# Substitutions in a minibinder against a Curtobacterium helicase-associated domain-containing protein

The target was a helicase-associated domain-containing protein from Curtobacterium, possibly a single domain of it.

Target sequence: MPAPTTALAALHAEYSDHATQSALTLTLDQRRGVAFYLADTDDAVEVESFVRRWTDRVHDLDDFVDKHGRMPRADSTRPRPATAEQTLVDTLTYFRQVGAAGGYCSYQVRRLEAVPGFAWNPRDAQWSSMLAAHQQFWVDHQRPPRRRATDPAEVTIGRWVAQQRAQHARGRLLPEREQQLRAARFRVL

Starting binder sequence: MTREEAYKKYLEIAKEYLPDDEELAEYVAKKFDKMMDDDDYEFLFWMFKDFVEQTLWNAEEYKEENQ

The predicted pose of the binder on its target:
């Protein structure tokens, strides 16, 4: 088994401490979090079935990420493949919807955030990753990335920049993205 | 199975958890149906049970914090 992430280790250390305390000293949120923590670490004497099921789905996600080095990806093939990966895609949709509605205790939120590559808004995370790659390219090379270069990473960033400019010219760039691009150290637009 | 048939199943499940509150049962079933656009209904019925149980936990938390 690979070592847990630093974020996961910190979360578990915190809730290990909560689990040793009297329930009278814990908030309701913390008590609920301890229930999930004990199921997560297989230390629970008794586990409500939905706590067990939620935790198992997180463990299945962990196992996938550990094995493949990436988050599960949606498959556009129709009819949709009946694979474990597509079940995890559905699970991720569910996690994100409940989390966006504020439906999880603090432990559940932080446990999902500790899964490598997990993002509450994966499209926003991918976009932000490309902005960061552009800024880092400028730091490393002191020039903009080219759309027609031999380095595929450079080409990818250059094409992304062109896409942002095209979206902006058509009035289709999200306002919050335009704001971020205008605030960036190195010009995209 | 059609999406309409799946919704009826969600409602049936919700009424088992909430036999005395049809309005809330309909609310959670409709909300879940809108949230999940998928055709793996066996998986969805399992997830819906978790959704109802999480909703009930949240309702208890709200009562305790706002009493």
């Amino acid at each position: 088994m690979p070592a847990p992430t630093t974020a996961l280790a910190a979360l578990h250390a915190e809730y290990s401490d909560h689990a040793t305390q009297s329930a009278l000293t814990l908030t309701l949120d913390q008590r609920r979090g301890v229930a999930f923590y004990l199921a997560d670490t297989d230390d629970a004497v008794e586990v409500e079935s939905f706590v067990r099921r939620w935790t198992d789905r997180v463990h299945d996600l962990d196992d996938f990420v550990d094995k493949h080095g990436r988050m599960p990806r949606a498959d556009s093939t129709r009819p949709r493949p009946a694979t474990a990966e597509q079940t995890l895609v559905d699970t991720l949709t569910y996690f994100r919807q409940v989390g966006a509605a504020g439906g999880y205790c603090s432990y559940q939120v932080r446990r999902l955030e500790a899964v490598p590559g997990f993002a509450w808004n994966p499209r926003d995370a991918q976009w932000s990753s490309m902005l960061a790659a552009h800024q880092q390219f400028w730091v490393d090379h002191q020039r903009p990335p080219r759309r027609r270069a031999t380095d595929p990473a450079e080409v990818t960033i250059g094409r992304w920049v062109a896409q942002q400019r095209a979206q902006h010219a058509r009035g289709r760039l999200l306002p919050e993205r335009e704001q971020q691009l205008r605030a960036a150290r190195f010009r995209v637009l | 199975m059609t999406r309409e048939e799946a919704y009826k199943k969600y409602l049936e499940i919700a009424k088992e958890y909430l036999p005395d509150d049809e309005e809330l049962a309909e609310y959670v079933a409709k909300k879940f149906d809108k949230m999940m656009d998928d055709d793996d209904y066996e998986f969805l019925f399992w997830m819906f049970k978790d959704f109802v149980e999480q909703t009930l936990w949240n309702a208890e938390e709200y009562k305790e914090e706002n009493q």

All structures and binding outcomes here were predicted by computation, and none was measured.

## Trial 1: Q54I

The starting design served as the first parent, the best design so far against which a substitution was judged. Its Q54, in helix 3, lay against the target's Y104 and hydrogen-bonded to the target's Q108 and G103 backbone. With Q54I, the modelled complex seemed more loosely bound.

The variant could not be placed on the target with confidence, and it was dropped. An isoleucine side chain cannot form hydrogen bonds, so the loss of the glutamine's polar anchoring was a plausible cause.

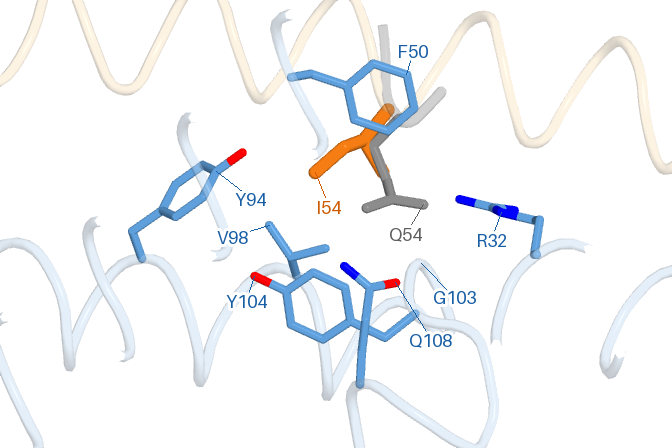
Q54I near the target's G103, Y104 and Q108, with the old side chain in gray, the new one in orange and target residues in blue. Here and below, any dashes link polar atoms that lie close in one sampled model; the text counts only contacts that most of the models share.

## Trial 2: F43Y

The binder's F43, in helix 3, rested against the target's T87, D90 and T91. The predicted effect of F43Y on binding was neutral.

The tyrosine stayed against T87 and D90 and formed a hydrogen bond to T91. A hydroxyl gives up bonds to water when it enters an interface, which may be why the new bond brought no net benefit. The parent kept F43.

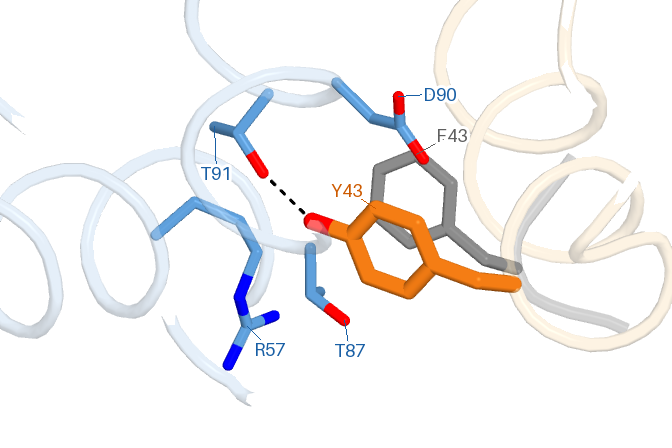
F43Y with the target's R57, T87, D90 and T91.

## Trial 3: W57E

The binder's W57, in helix 3, spread across the target's R32, F36, E48, F50 and V51 and made a backbone hydrogen bond to R32. Compared with the parent, the computed outcome for W57E was a loss.

No reliable bound arrangement emerged. Glutamate probably could not replace the broad ring system covering this largely hydrophobic patch, and it may also have been repelled by the target's E48. The tryptophan stayed.

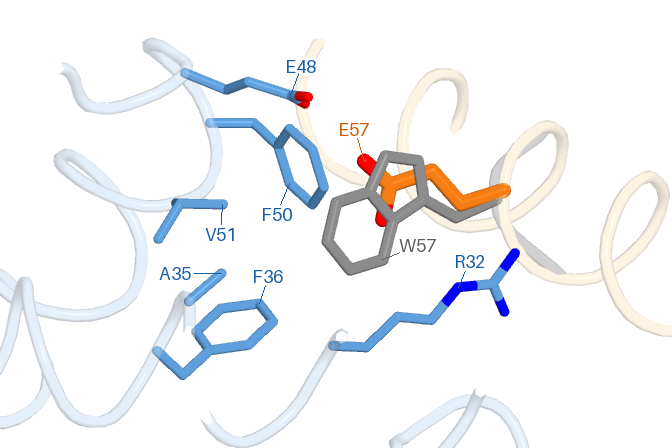
W57E, laid onto the parent's pose, with the target's R32, A35, F36, E48, F50 and V51.

## Trial 4: E60V

The binder's E60, in helix 3, only grazed the target's R32. Once the binder was altered by E60V, its predicted grip on the target loosened.

The prediction did not settle on a trustworthy pose, and the substitution was discarded. So marginal an original contact did not explain this result.

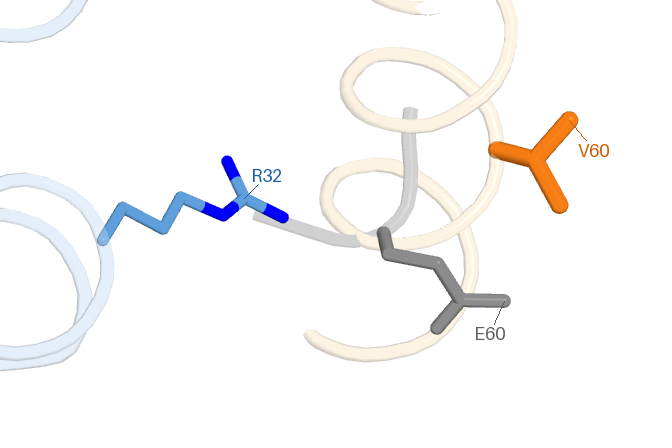
E60V, laid onto the parent's pose, beside the target's R32.

## Trial 5: E53M

The binder's E53, in helix 3, leaned on the target's F50 and formed a salt bridge with the target's R53. With E53M, the modelled complex seemed about as tightly bound as before.

Methionine kept the F50 contact without the salt bridge. Elsewhere, the binder's F51 lost its backbone hydrogen bond to the target's Y94, and the binder's E61 no longer lay against the target's R32. The salt bridge appeared dispensable, perhaps because a nonpolar side chain beside F50 compensated. The parent was unchanged.

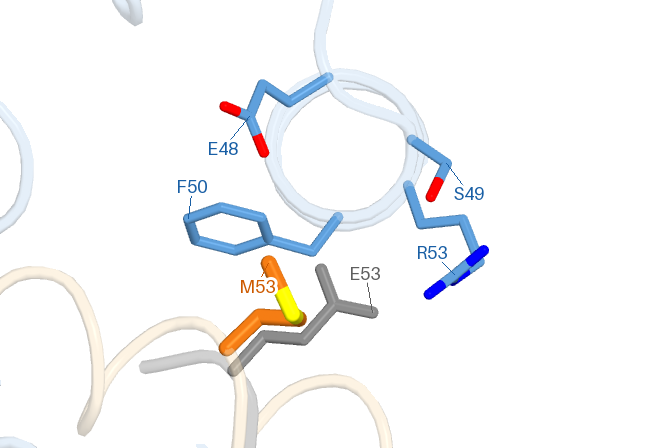
E53M with the target's E48, S49, F50 and R53.

## Trial 6: E60N

This substitution returned to the binder's E60 and its glancing contact with the target's R32. The computed effect of E60N on binding was negligible.

The asparagine had no consistent partner on the target. The binder's E65 gained contact with the target's L28, while the binder's W46 lost contact with the target's R53. Position 60 apparently did not need a negative charge, but the change was not adopted.

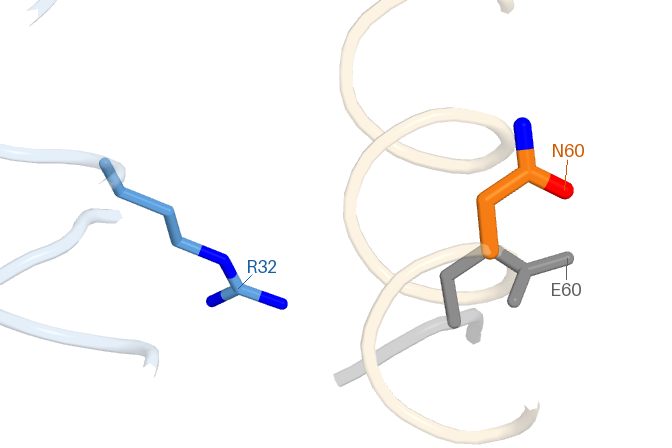
E60N beside the target's R32.

## Trial 7: W46E

The binder's W46, in helix 3, lay against the target's R53. Relative to the parent, the predicted outcome for W46E was a large gain.

The glutamate merely brushed the target's R57, so direct contacts did not account for an effect of this size. One possibility is that a negative charge suited the positive surroundings of the target's R53 and R57 better than a bulky ring did, since electrostatic attraction can act without a salt bridge. The W46E design became the parent.

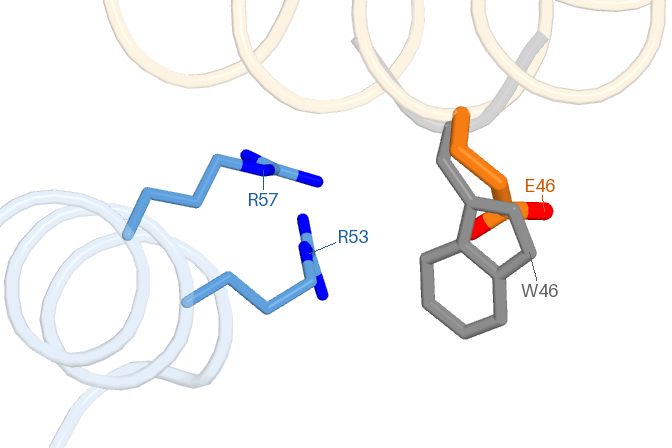
W46E with the target's R53 and R57.

## Trial 8: E53K

In the new parent, the binder's E53 still touched the target's F50 and paired with the target's R53. The E53K substitution weakened the binder's predicted hold on the target.

Lysine kept the F50 contact and hydrogen-bonded to the target's S49, but it placed a positive charge near R53. The binder's D50 gained contact with F50, and the binder's F43 lost contact with the target's T91. Because uncharged methionine had been tolerated here, repulsion was a likelier cause than the missing salt bridge alone. E53 was retained.

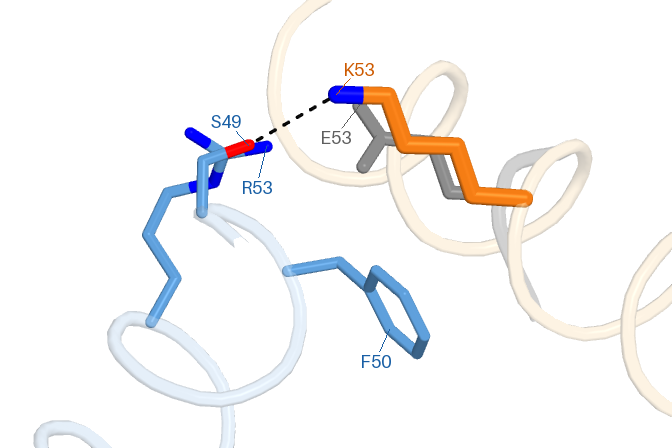
E53K with the target's S49, F50 and R53.

## Trial 9: E61Y

The binder's E61, in helix 3, sat against the target's L28 and R32, forming a salt bridge with the arginine. With E61Y, the complex was predicted to hold together about as well as the parent's.

Tyrosine touched both residues but could not form the salt bridge, and the binder's W57 lost contact with the target's V51. Contact with L28 and R32 seemed not to depend on the charge pairing. The substitution was not carried forward.

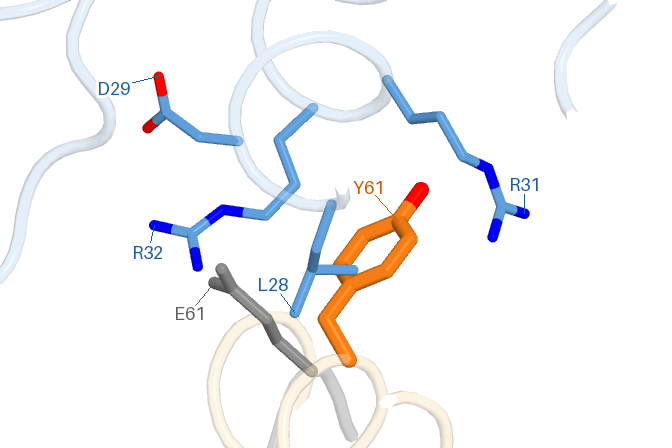
E61Y with the target's L28, D29, R31 and R32.

## Trial 10: D38S

The binder's D38, in the loop between helices 2 and 3, formed a salt bridge with the target's R80 but also lay close to the target's negatively charged D90. The predicted effect of D38S on binding was strongly favorable.

Serine hydrogen-bonded to both R80 and D90. Its small, neutral side chain can both donate and accept hydrogen bonds, so it probably relieved the repulsion while keeping a link to the arginine. A salt bridge can be a poor bargain when it holds a charge beside another of the same sign. D38S joined W46E in the parent.

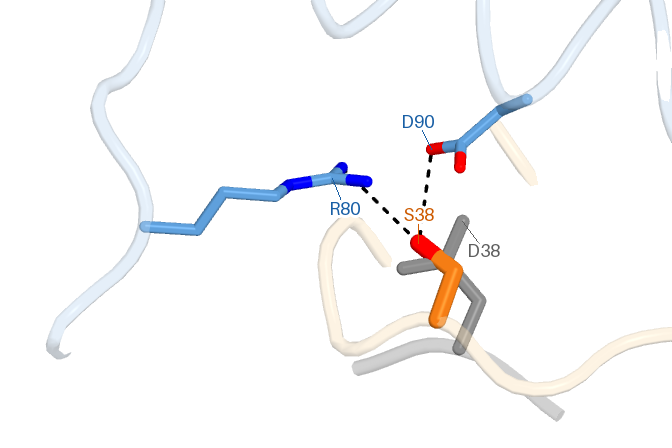
D38S with the target's R80 and D90.

## Trial 11: M36A

The binder's M36, in the same loop, nestled against the target's T93 and Y94. Set against the parent, the computed outcome for M36A was a large loss.

Alanine made no lasting contact with the target. The binder's M35, F51 and Q54 also lost their contacts with the target's Y94, V98 and Y104, respectively, although M35 gained a backbone hydrogen bond to the target's Q97. These scattered changes suggested that the long methionine side chain helped seat its neighbors as well as covering Y94 itself. M36 was kept.

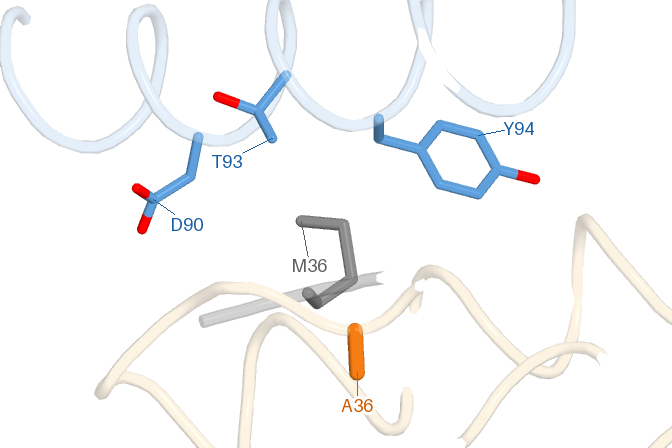
M36A with the target's D90, T93 and Y94.

## Trial 12: E60I

The binder's E60 was still only skimming the target's R32. Altering the binder by E60I left its predicted grip about as it was.

Isoleucine found no regular contact with the target and was not adopted. Like valine, it is hydrophobic and branched at the beta carbon, so neither property readily explained the E60V result, although the parents differed. That earlier loss remained unexplained.

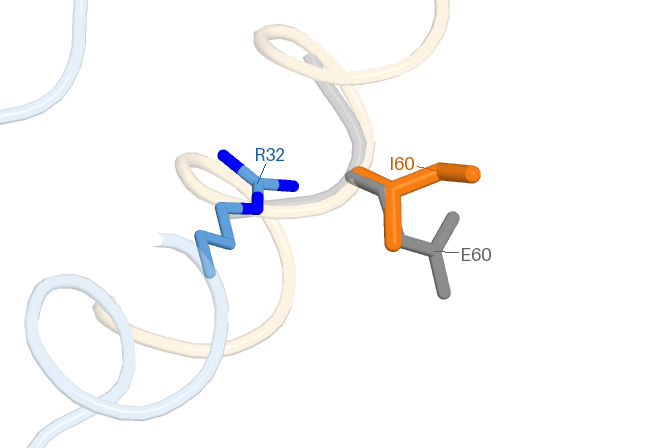
E60I beside the target's R32.

## Trial 13: E61D

In this parent, the binder's E61 touched the target's L28, formed a salt bridge with the target's R32 and lay near the like charge of the target's D29. With E61D, the modelled complex seemed about as tightly bound.

The shorter aspartate preserved the L28 and R32 contacts, including the salt bridge, and was no longer close to D29. Together with E61Y, this suggested a position tolerant of changes in both size and charge. E61 remained.

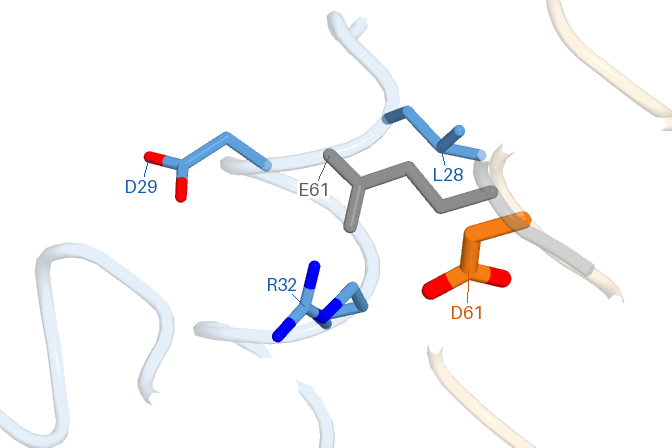
E61D with the target's L28, D29 and R32.

## Trial 14: D40N

The binder's D40, in the loop before helix 3, sat near the target's D90, another negative charge. The computed effect of D40N on binding was favorable.

Asparagine hydrogen-bonded to the target's T87 and D90, and the binder's M36 gained contact with D90. An amide is nearly the same shape as a carboxylate but is neutral and can donate hydrogen bonds, so the substitution likely turned repulsion into attraction, much as D38S had. The parent now carried W46E, D38S and D40N.

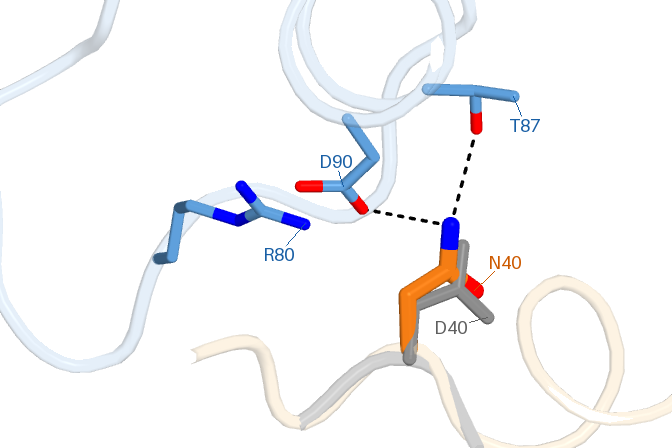
D40N with the target's R80, T87 and D90.

## Trial 15: F43Y

F43Y was tried again in the updated parent, where the binder's F43 rested on the target's T87 and D90. The predicted outcome was a wash.

Tyrosine kept those contacts and hydrogen-bonded to the target's R57 and T91, while the binder's M36 lost its contact with D90. As in trial 2, the hydroxyl's new bonds may only have repaid the cost of leaving water. F43 stayed.

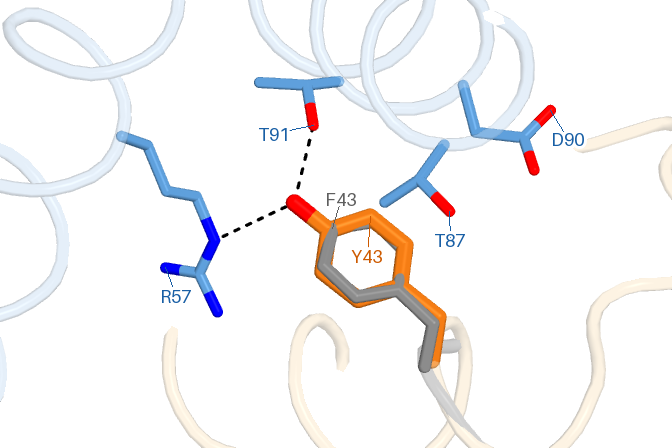
F43Y with the target's R57, T87, D90 and T91.

## Trial 16: D39P

The binder's D39, between S38 and N40 in the loop, made only faint contact with the target's R80. After D39P, the binder's computed grip on the target was essentially unchanged.

Proline settled against R80, while the binder's W57 lost contact with the target's V51. The loop appeared to accommodate the rigid residue, but without net benefit, and the parent kept D39.

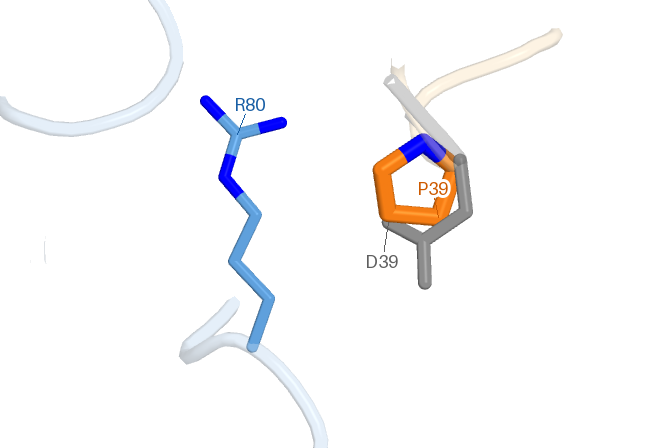
D39P beside the target's R80.

## Trial 17: E65L

The binder's E65, near the end of helix 3, touched the target's L28. With E65L, the predicted complex seemed neither tighter nor looser.

The leucine did not keep up any contact with the target, even with the hydrophobic L28 nearby. This peripheral position probably contributed little, and the substitution was set aside.

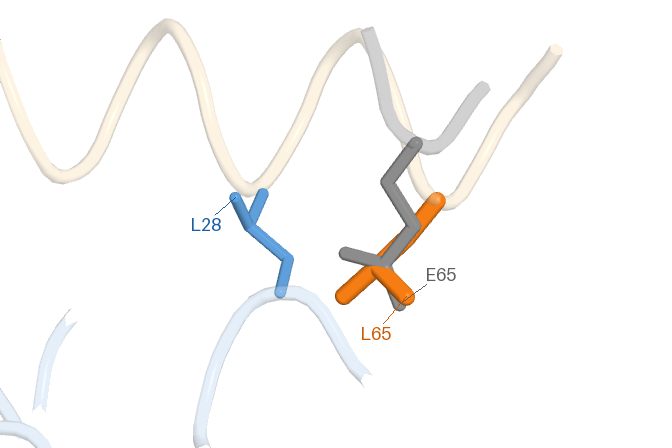
E65L beside the target's L28.

## Trial 18: M47L

The binder's M47, in helix 3, lay against the target's T91 and Y94. The predicted effect of M47L on binding was neutral.

Leucine kept the Y94 contact and touched the target's R57 in place of T91. A hydrophobic side chain of similar size apparently served equally well. The parent kept M47.

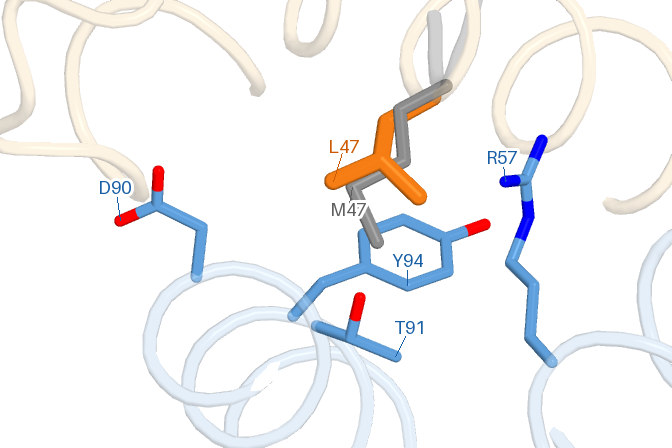
M47L with the target's R57, D90, T91 and Y94.

## The final design

The best design overall carried W46E, D38S and D40N. It had a confidently modelled interface and was predicted to bind far better than the starting design.

Final binder sequence: MTREEAYKKYLEIAKEYLPDDEELAEYVAKKFDKMMDSDNYEFLFEMFKDFVEQTLWNAEEYKEENQ

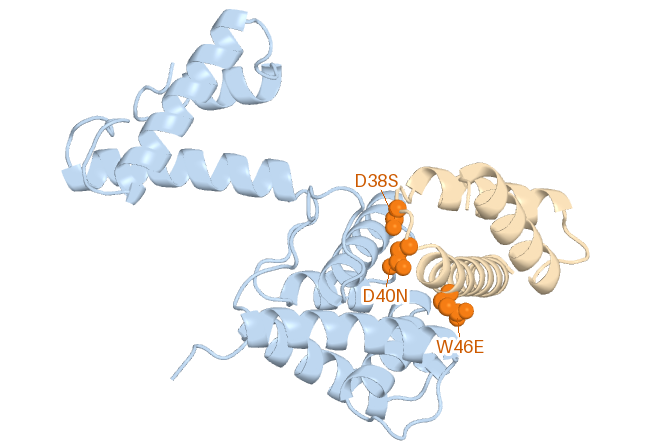
The whole final complex, with the target in pale blue, the binder in pale orange and the side chains that differ from the start as orange spheres.

## What this target wants from a binder

The predictions favored hydrophobic coverage of two target patches. The binder's F32, M35, M36, M47 and F51 gathered around the target's Y94. Here position 36 seemed to need a long side chain and position 47 accepted methionine or leucine, while the others were not varied. On the second patch, the binder's W57 covered the target's R32, F50 and V51, favoring a large aromatic over an acid. Nearby, binder position 54 favored glutamine, which could hydrogen-bond to the target's Q108, over isoleucine.

Around the target's D90, the predictions favored small, neutral hydrogen-bonding residues, with serine at binder position 38 and asparagine at 40. The aromatic ring at 43 could be phenylalanine or tyrosine. Near the target's R53 and R57, they favored an acidic binder face, with glutamate at 46 alongside the salt-bridging D50, and either glutamate or neutral methionine at 53. Binder positions 39, 61 and 65 tolerated the changes tried, as did 60 apart from the unexplained valine result.

The predictions argued against acids beside the target's D90, a positive charge beside its R53, and trading the binder's M36, Q54 or W57 for side chains that cannot make their contacts.